Mutations at the interface of an antibody Fv with a Veillonella DUF739 family protein

The site posed a problem of polar recognition. It combined helices and loops bearing arginines, aspartates and hydroxyl side chains, groups that are costly to strip of water unless a binder supplies well-placed partners. The target was a DUF739 family protein from Veillonella, or possibly one domain of it. All structures and effects on binding were computed, and none was measured.

Target sequence: MSIMSLEKQNKEVVKMIYDYSKLIGRIAELGMTRDGFADAIGISRTSLYQKLRSVSEFTQREIQSAVTVLKLCYEDIPAYFFTLKVQKAKH

Starting Fv: VH: QVQLVQSGPEVKKPGASVKVSCKASGYTFTKDDISWVRQAPGQGLEWLGWIDPKNGNTNYAQKFQGRVTMTTDTSTSTASMELRSLRSDDTAVYYCAREDILKVGGEPDDPTIVFDPWGQGTLVTVSS VL: DIQMTQSPVSLSASVGDRVTITCRASQSIDDALNWYQQKPGRAPKLLIYYASNLHTGGPSRFSGRGSETEFSLTISSLQPEDFATYYCQQSFTTSYTFGQGTKLEIK

Predicted complex (target, then binder):
Amino acid sequence: MSIMSLEKQNKEVVKMIYDYSKLIGRIAELGMTRDGFADAIGISRTSLYQKLRSVSEFTQREIQSAVTVLKLCYEDIPAYFFTLKVQKAKH
Amino acid sequence: QVQLVQSGPEVKKPGASVKVSCKASGYTFTKDDISWVRQAPGQGLEWLGWIDPKNGNTNYAQKFQGRVTMTTDTSTSTASMELRSLRSDDTAVYYCAREDILKVGGEPDDPTIVFDPWGQGTLVTVSS
Amino acid sequence: DIQMTQSPVSLSASVGDRVTITCRASQSIDDALNWYQQKPGRAPKLLIYYASNLHTGGPSRFSGRGSETEFSLTISSLQPEDFATYYCQQSFTTSYTFGQGTKLEIK
């Protein structure tokens, strides 16, 4: 199996839709607004809403900031940022 | 009141570049993205891209990828759009618009994004 | 990119007429569709958001409906100030697109 073949397979990844209900709940639990959370992780509120709808993805840097801001552990990351919601994304 | 005020009209020759600026007031500049939209004479609206003023991230329409650069200056609350390698068909009115978020019903998880307000527009004319 | 197709491209009507302008998306955009009104020499102005919500200060004779791929804007009784070009715009994705516009002219 060639390296070229593996790279082609990786490029066919289905768009992921995530359930951010735990993330949203944690923001509220800590008394933050979503605007305040967006500011704390270094993005506009427009960018945050696009990410929460899975139209764009959180970067590793944004997830790391979120862990700090929300007082989470690394072990919490899968539940907060990688819980799948649906089978297939729509455009 | 939220206001976007754009720089004045420009006349350019083919092959040149143009930079249009957009000064925002009446809201926290880094809170909302700025979109750029153009309109050629007698034609419809064409989206060029947006910029997140908090971090400088951009998303450009595929047609303009490689020719457009969007920047912000948070100290002056100013967004700028530069279009390079101008052609006569780049003659248009160029608008900036704030991407506002409006809530729909009582669902806090279901906001929508609108362009409101728009700048007054900047005519860029590209002619020999 | 999501293509937005408006019809008709232009429309002539009289004061007092009821008119309907349609907008079709090339794929489902849920209800994430906005309508803008543009008068000659002016910037576009937000009229309806999220398919059916009249923006603050908009006249009640304007209404929007639709979902998924098929949307319409209706003006129940045309006024002289309503003669303008109307644009739909999807806000479902981060790469926004507009319909080509519908020019509404006085007959």

Binder residues carry the prefix H: (heavy chain) or L: (light chain), and unprefixed residues belong to the target. Numbering is sequential along each chain and follows no antibody scheme. In the starting model, CDR-H1 and CDR-H2 met the stretch from Asp35 to Ser47, CDR-H3 extended over Arg34 and Arg45 to Gln50, and the light chain reached Gln50, Arg53 and Val55. Each round was built on, and compared with, the working design, the best found up to that point.

Round 1. In the presence of H:D32Y and H:I101P, predicted binding was diminished. H:Asp32 in CDR-H1 had formed a salt bridge with Arg45, while H:Ile101 in CDR-H3 had rested against Arg45 and Tyr49. The variant could not be placed reliably, so its contacts were unknown and neither mutation could be singled out. The starting design was retained.

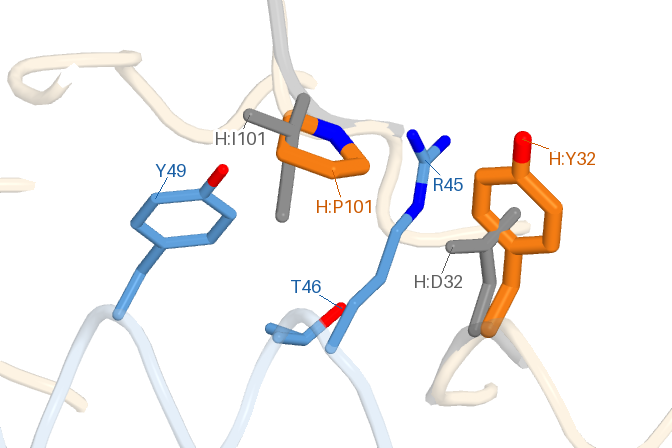
H:I101P and H:D32Y, laid onto the earlier pose, near Arg45, Thr46 and Tyr49, with old side chains gray, new ones orange and target residues blue. Dashes in these pictures mark polar contacts in a single prediction; some don't hold up in repeat predictions, and the text doesn't count them.

Round 2. Modelled binding with H:T30F, H:D32E and H:D109T worsened sharply. H:Thr30 had only grazed Ser44, whereas H:Asp32 and H:Asp109 (CDR-H3) had paired with Arg45 and Arg34, respectively. The mutations added bulk, lengthened one acid and removed the other, but no dependable pose emerged to show which mattered. All were discarded.

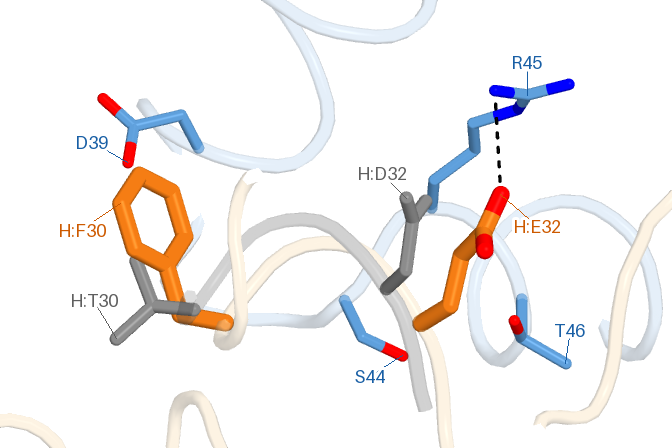
H:D32E and H:T30F with Asp39, Ser44, Arg45 and Thr46.

Round 3. The model indicated that H:P108W weakened the interface. H:Pro108 in CDR-H3 had made no persistent contact. Tryptophan lay against Ile24, Ile27 and Arg34, and H:Glu107 gained a hydrogen bond to the Arg34 backbone, but the H:Asp109 salt bridge was lost. Accommodating the large ring may have cost more than its packing returned, and proline was kept.

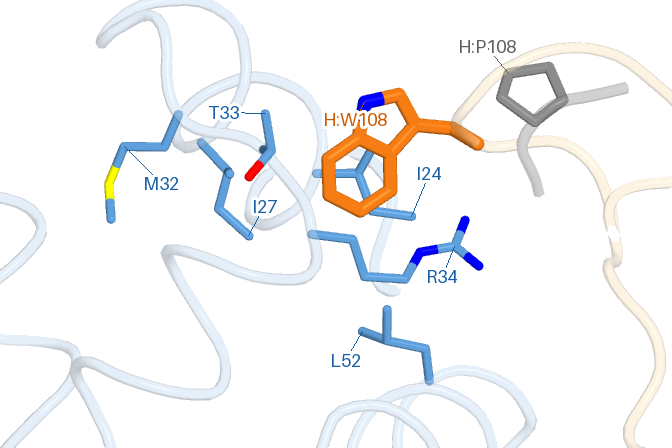
H:P108W with Ile24, Ile27, Arg34 and neighbouring target residues.

Round 4. In the variant carrying H:P108G, H:D109E and L:S91T, the predicted interaction was largely preserved. Neither H:Gly108 nor H:Glu109 engaged the target steadily, and L:Thr91 in CDR-L3 skimmed Arg53 as serine had. The salt bridge to Arg34 thus appeared dispensable, which argued against its loss alone explaining round 3. The working design was unchanged.

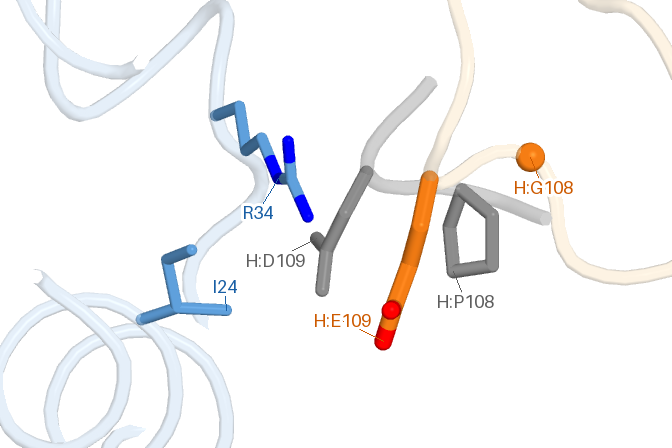
H:D109E and H:P108G with Ile24 and Arg34.

Round 5. With H:P111G, computed binding appeared enhanced. H:Pro111 in CDR-H3 had leaned on Tyr49, whereas glycine formed a backbone hydrogen bond to it. Unlike proline, glycine has an amide hydrogen and wide torsional freedom, either of which could have helped the loop meet the tyrosine. This variant became the working design.

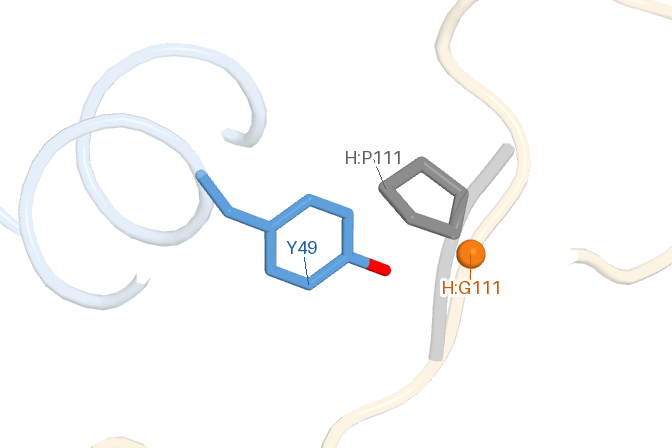
H:P111G beside Tyr49.

Round 6. Predicted binding with H:I101P alone worsened. Proline kept the packing of isoleucine against Arg45 and Tyr49, and H:Pro108 gained contact with Ile24 and a backbone hydrogen bond to Arg34. However, H:Lys103 moved close to Arg34. Repulsion between these positive charges, or backbone strain, may have outweighed the gains in this setting. Isoleucine was retained.

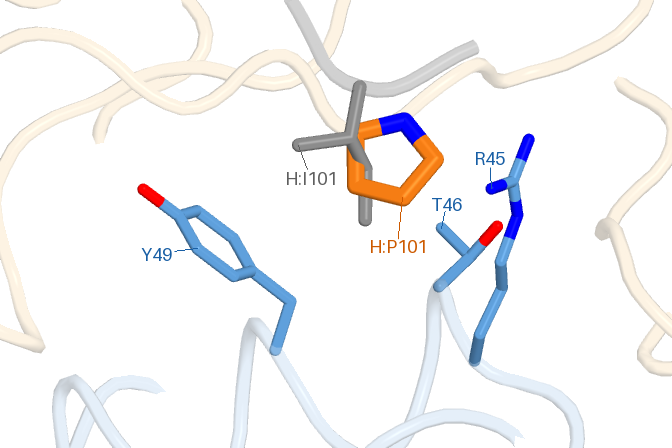
H:I101P with Arg45, Thr46 and Tyr49.

Round 7. According to the model, H:D100N left the interface about as strong as before. The salt bridge from this CDR-H3 position to Arg45 became a hydrogen bond. A neutral amide of similar size apparently sufficed, perhaps because H:Asp32 still offered the arginine a counter-charge. The mutation was not carried forward.

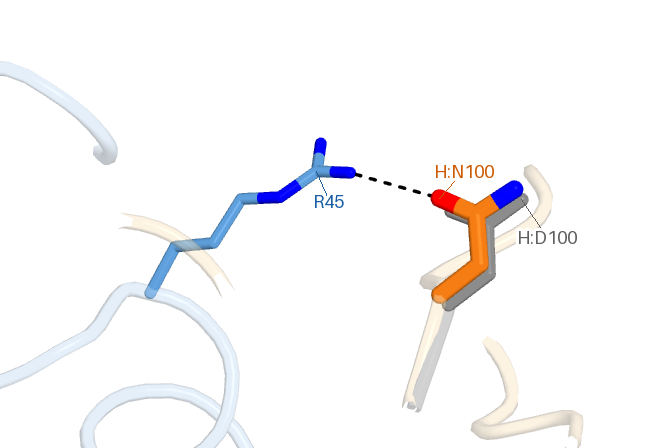
H:D100N beside Arg45.

Round 8. In the H:D52T variant, the computed interaction was weakened. H:Asp52 in CDR-H2 had packed against Ile43 and Ser44 and hydrogen-bonded to the Ser44 backbone and to both Ser44 and Ser47. Threonine made only glancing contact with Ser44, and new CDR-H3 contacts with Ile24, Arg34 and Thr46 did not compensate. A single hydroxyl probably could not replace a carboxylate accepting several hydrogen bonds, and aspartate stayed.

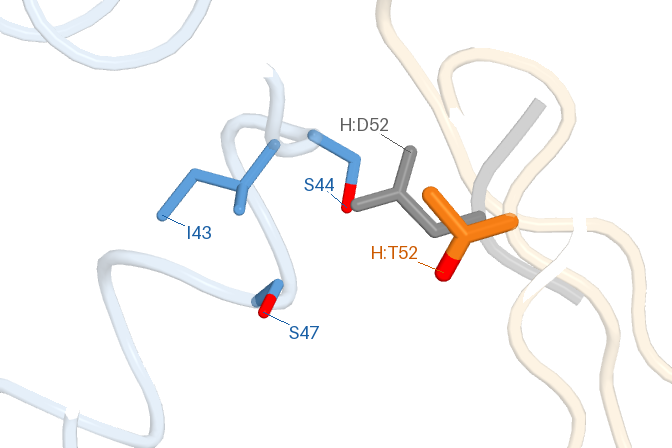
H:D52T with Ile43, Ser44 and Ser47.

Round 9. In the presence of H:D33Y and H:D100E, predicted binding was greatly diminished. In CDR-H1, H:Tyr33 kept the backbone hydrogen bond to Thr46 and packed against Thr46 and Ser47, but lacked the bond that aspartate had made to Ser44. H:Asp52 lost its bonds to Ser47 and the Ser44 backbone, and H:Glu100 did not maintain the Arg45 salt bridge. The ring may have crowded the serine network, although the two mutations were not separated. Both were dropped.

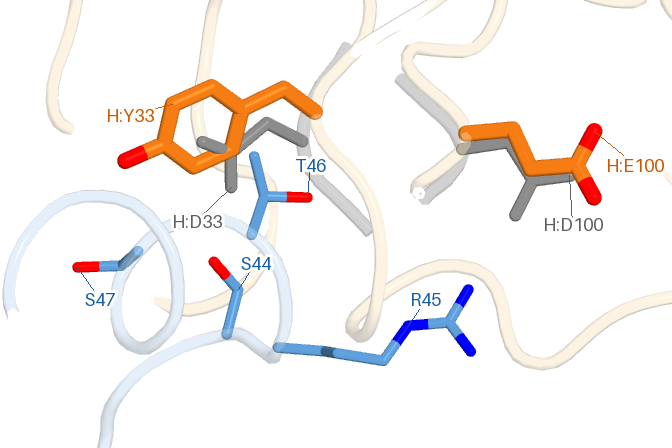
H:D33Y and H:D100E with Ser44, Arg45, Thr46 and Ser47.

Round 10. Modelled binding with H:D33N and H:T112V improved. H:Asn33 retained the contacts with Ser44 and Thr46 and added a hydrogen bond to Ser47. An amide can both donate and accept, which plausibly suited the paired hydroxyls. H:Val112 in CDR-H3, like the threonine before it, only brushed Tyr49. Both mutations entered the working design.

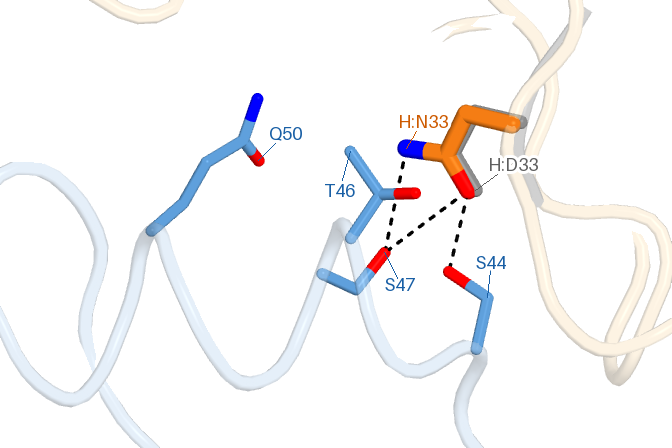
H:D33N with Ser44, Thr46, Ser47 and Gln50.

Round 11. The model indicated that the reversion H:N33D weakened the interface. The hydrogen bond to Ser47 disappeared, while the contacts with Ser44 and Thr46 remained. Because H:Val112 was still present, this comparison isolated a benefit from asparagine, which was kept.

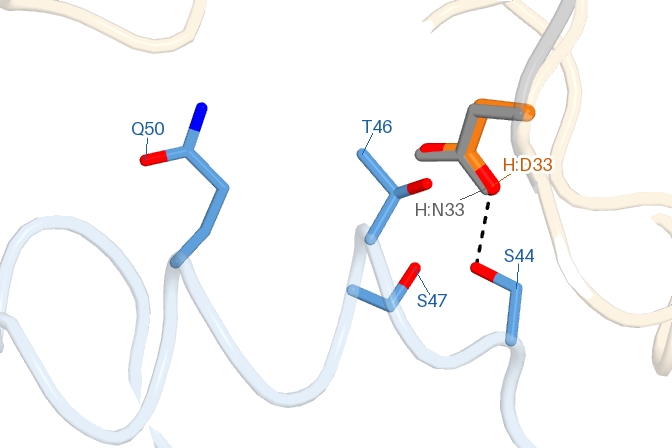
H:N33D with Ser44, Thr46, Ser47 and Gln50.

Round 12. In the variant carrying H:K54L, H:D110E and L:Y96E, the predicted interaction was weakened. Leucine in CDR-H2 still touched Gly42 and Ile43 but could not reproduce the lysine's salt bridge to Asp39. L:Glu96 in CDR-L3 lost the hydrogen bond that tyrosine had made to Gln50, and H:Glu110 gave up a marginal contact with Tyr49. Either polar loss could have contributed, and none of the mutations was adopted.

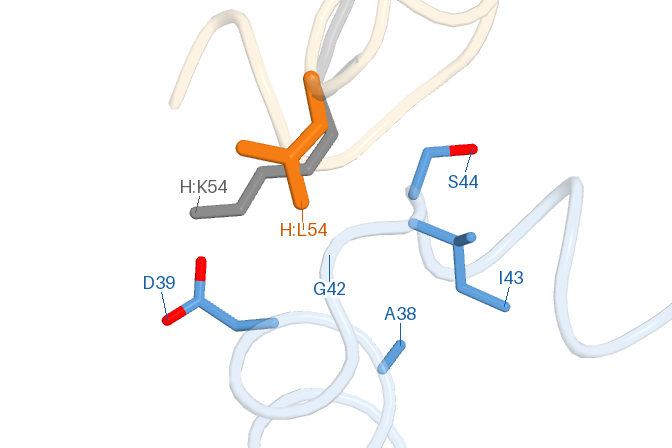
H:K54L with Asp39, Gly42, Ile43 and Ser44.

Round 13. With H:N33D and H:I101P together, computed binding appeared markedly diminished. Position H:33 again lost its bond to Ser47, while proline still lay against Arg45 and Tyr49. A new salt bridge from H:Asp109 to Lys85 and a backbone hydrogen bond from H:Val112 to Tyr49 did not rescue the variant. Each mutation had been unfavorable alone, and their costs may have accumulated. The working design stood.

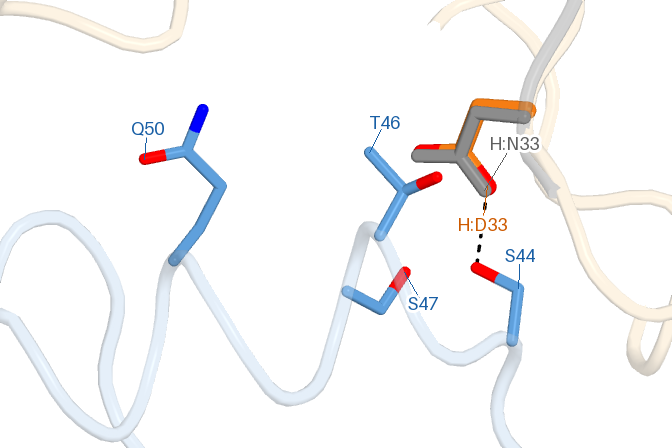
H:N33D with Ser44, Thr46, Ser47 and Gln50.

Round 14. Predicted binding with H:K54L, H:D100Y and L:T94V worsened. The salt bridges to Asp39 and Arg45 from the mutated positions were both lost, H:Tyr100 scarcely reached Arg45, and H:Ile101 ceased to pack against it. L:Val94 in CDR-L3 contacted Gln50 and Val55 as threonine had. The heavy-chain losses seemed the likelier cause, and the variant was set aside.

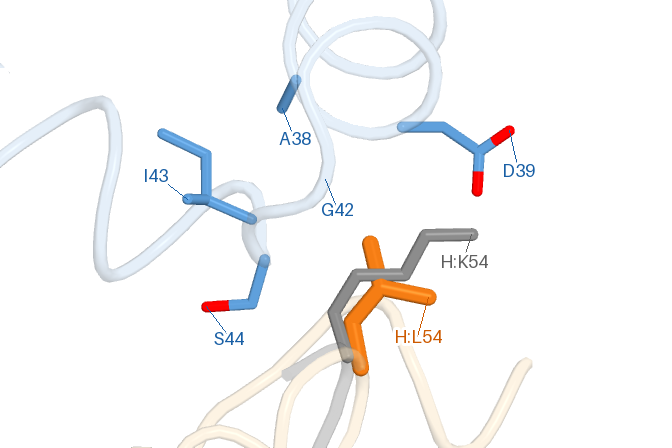
H:K54L with Asp39, Gly42, Ile43 and Ser44.

Round 15. According to the model, H:D32Y, H:K54R and H:I101P together strengthened the interface. H:Arg54 kept the Asp39 salt bridge and added a hydrogen bond to its backbone and packing against Ser44, consistent with the broader reach of a guanidinium group. H:Tyr32 packed against Arg45, replacing a salt bridge to that residue and a hydrogen bond to Thr46, and H:Pro101 contacted Thr46 as well as Arg45 and Tyr49. The pose shifted, giving backbone hydrogen bonds from H:Lys31 to Thr46 and from H:Leu102 to Arg53, while that from H:Gly111 to Tyr49 was lost. H:Arg98 moved away from Arg45, but H:Lys103 approached it. Two of these mutations had been unfavorable as a pair in round 1, yet the background had also changed, so H:K54R could not be given sole credit. All three were adopted.

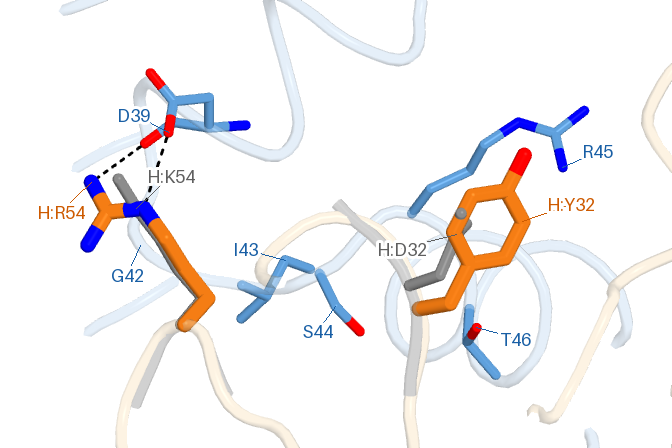
H:K54R and H:D32Y with Asp39, Gly42, Ile43, Ser44, Arg45 and Thr46.

The round 15 variant was the best overall. It carried H:D32Y, H:D33N, H:K54R, H:I101P, H:P111G and H:T112V, had a confidently modelled interface, and was predicted to bind far better than the starting design.

Final Fv: VH: QVQLVQSGPEVKKPGASVKVSCKASGYTFTKYNISWVRQAPGQGLEWLGWIDPRNGNTNYAQKFQGRVTMTTDTSTSTASMELRSLRSDDTAVYYCAREDPLKVGGEPDDGVIVFDPWGQGTLVTVSS VL: DIQMTQSPVSLSASVGDRVTITCRASQSIDDALNWYQQKPGRAPKLLIYYASNLHTGGPSRFSGRGSETEFSLTISSLQPEDFATYYCQQSFTTSYTFGQGTKLEIK

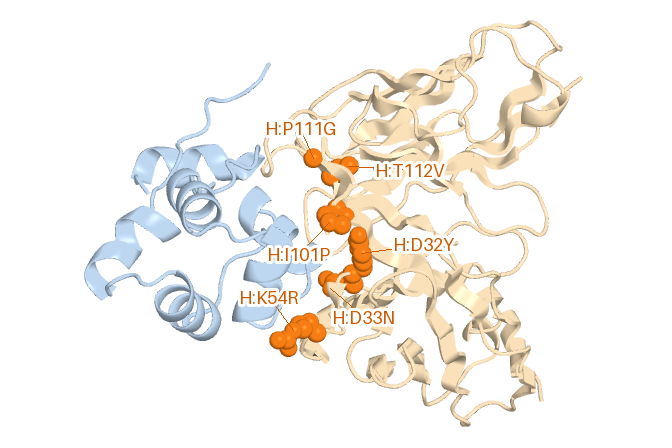
The final complex, with the target pale blue, the binder pale orange and side chains differing from the start as orange spheres.

Overall, the predictions favored compact polar partners for Ser44 and Ser47, namely asparagine at H:33 and aspartate at H:52, and a long basic side chain at H:54 facing Asp39. Arg45 could be served by salt bridges or, in the final pose, by packing from H:Tyr32 and H:Pro101, and H:100 tolerated a small amide. Glycine was preferred to proline at H:111. H:Lys31 paired with Asp35 in the final model, and L:Tyr96 hydrogen-bonded to Gln50, although neither was tested alone. The predictions disfavored aspartate at H:33, threonine at H:52 and tryptophan at H:108, as well as combinations containing leucine at H:54 or larger side chains at H:33 or H:100. Proline at H:101 was unfavorable alone and was favored only within the final combination.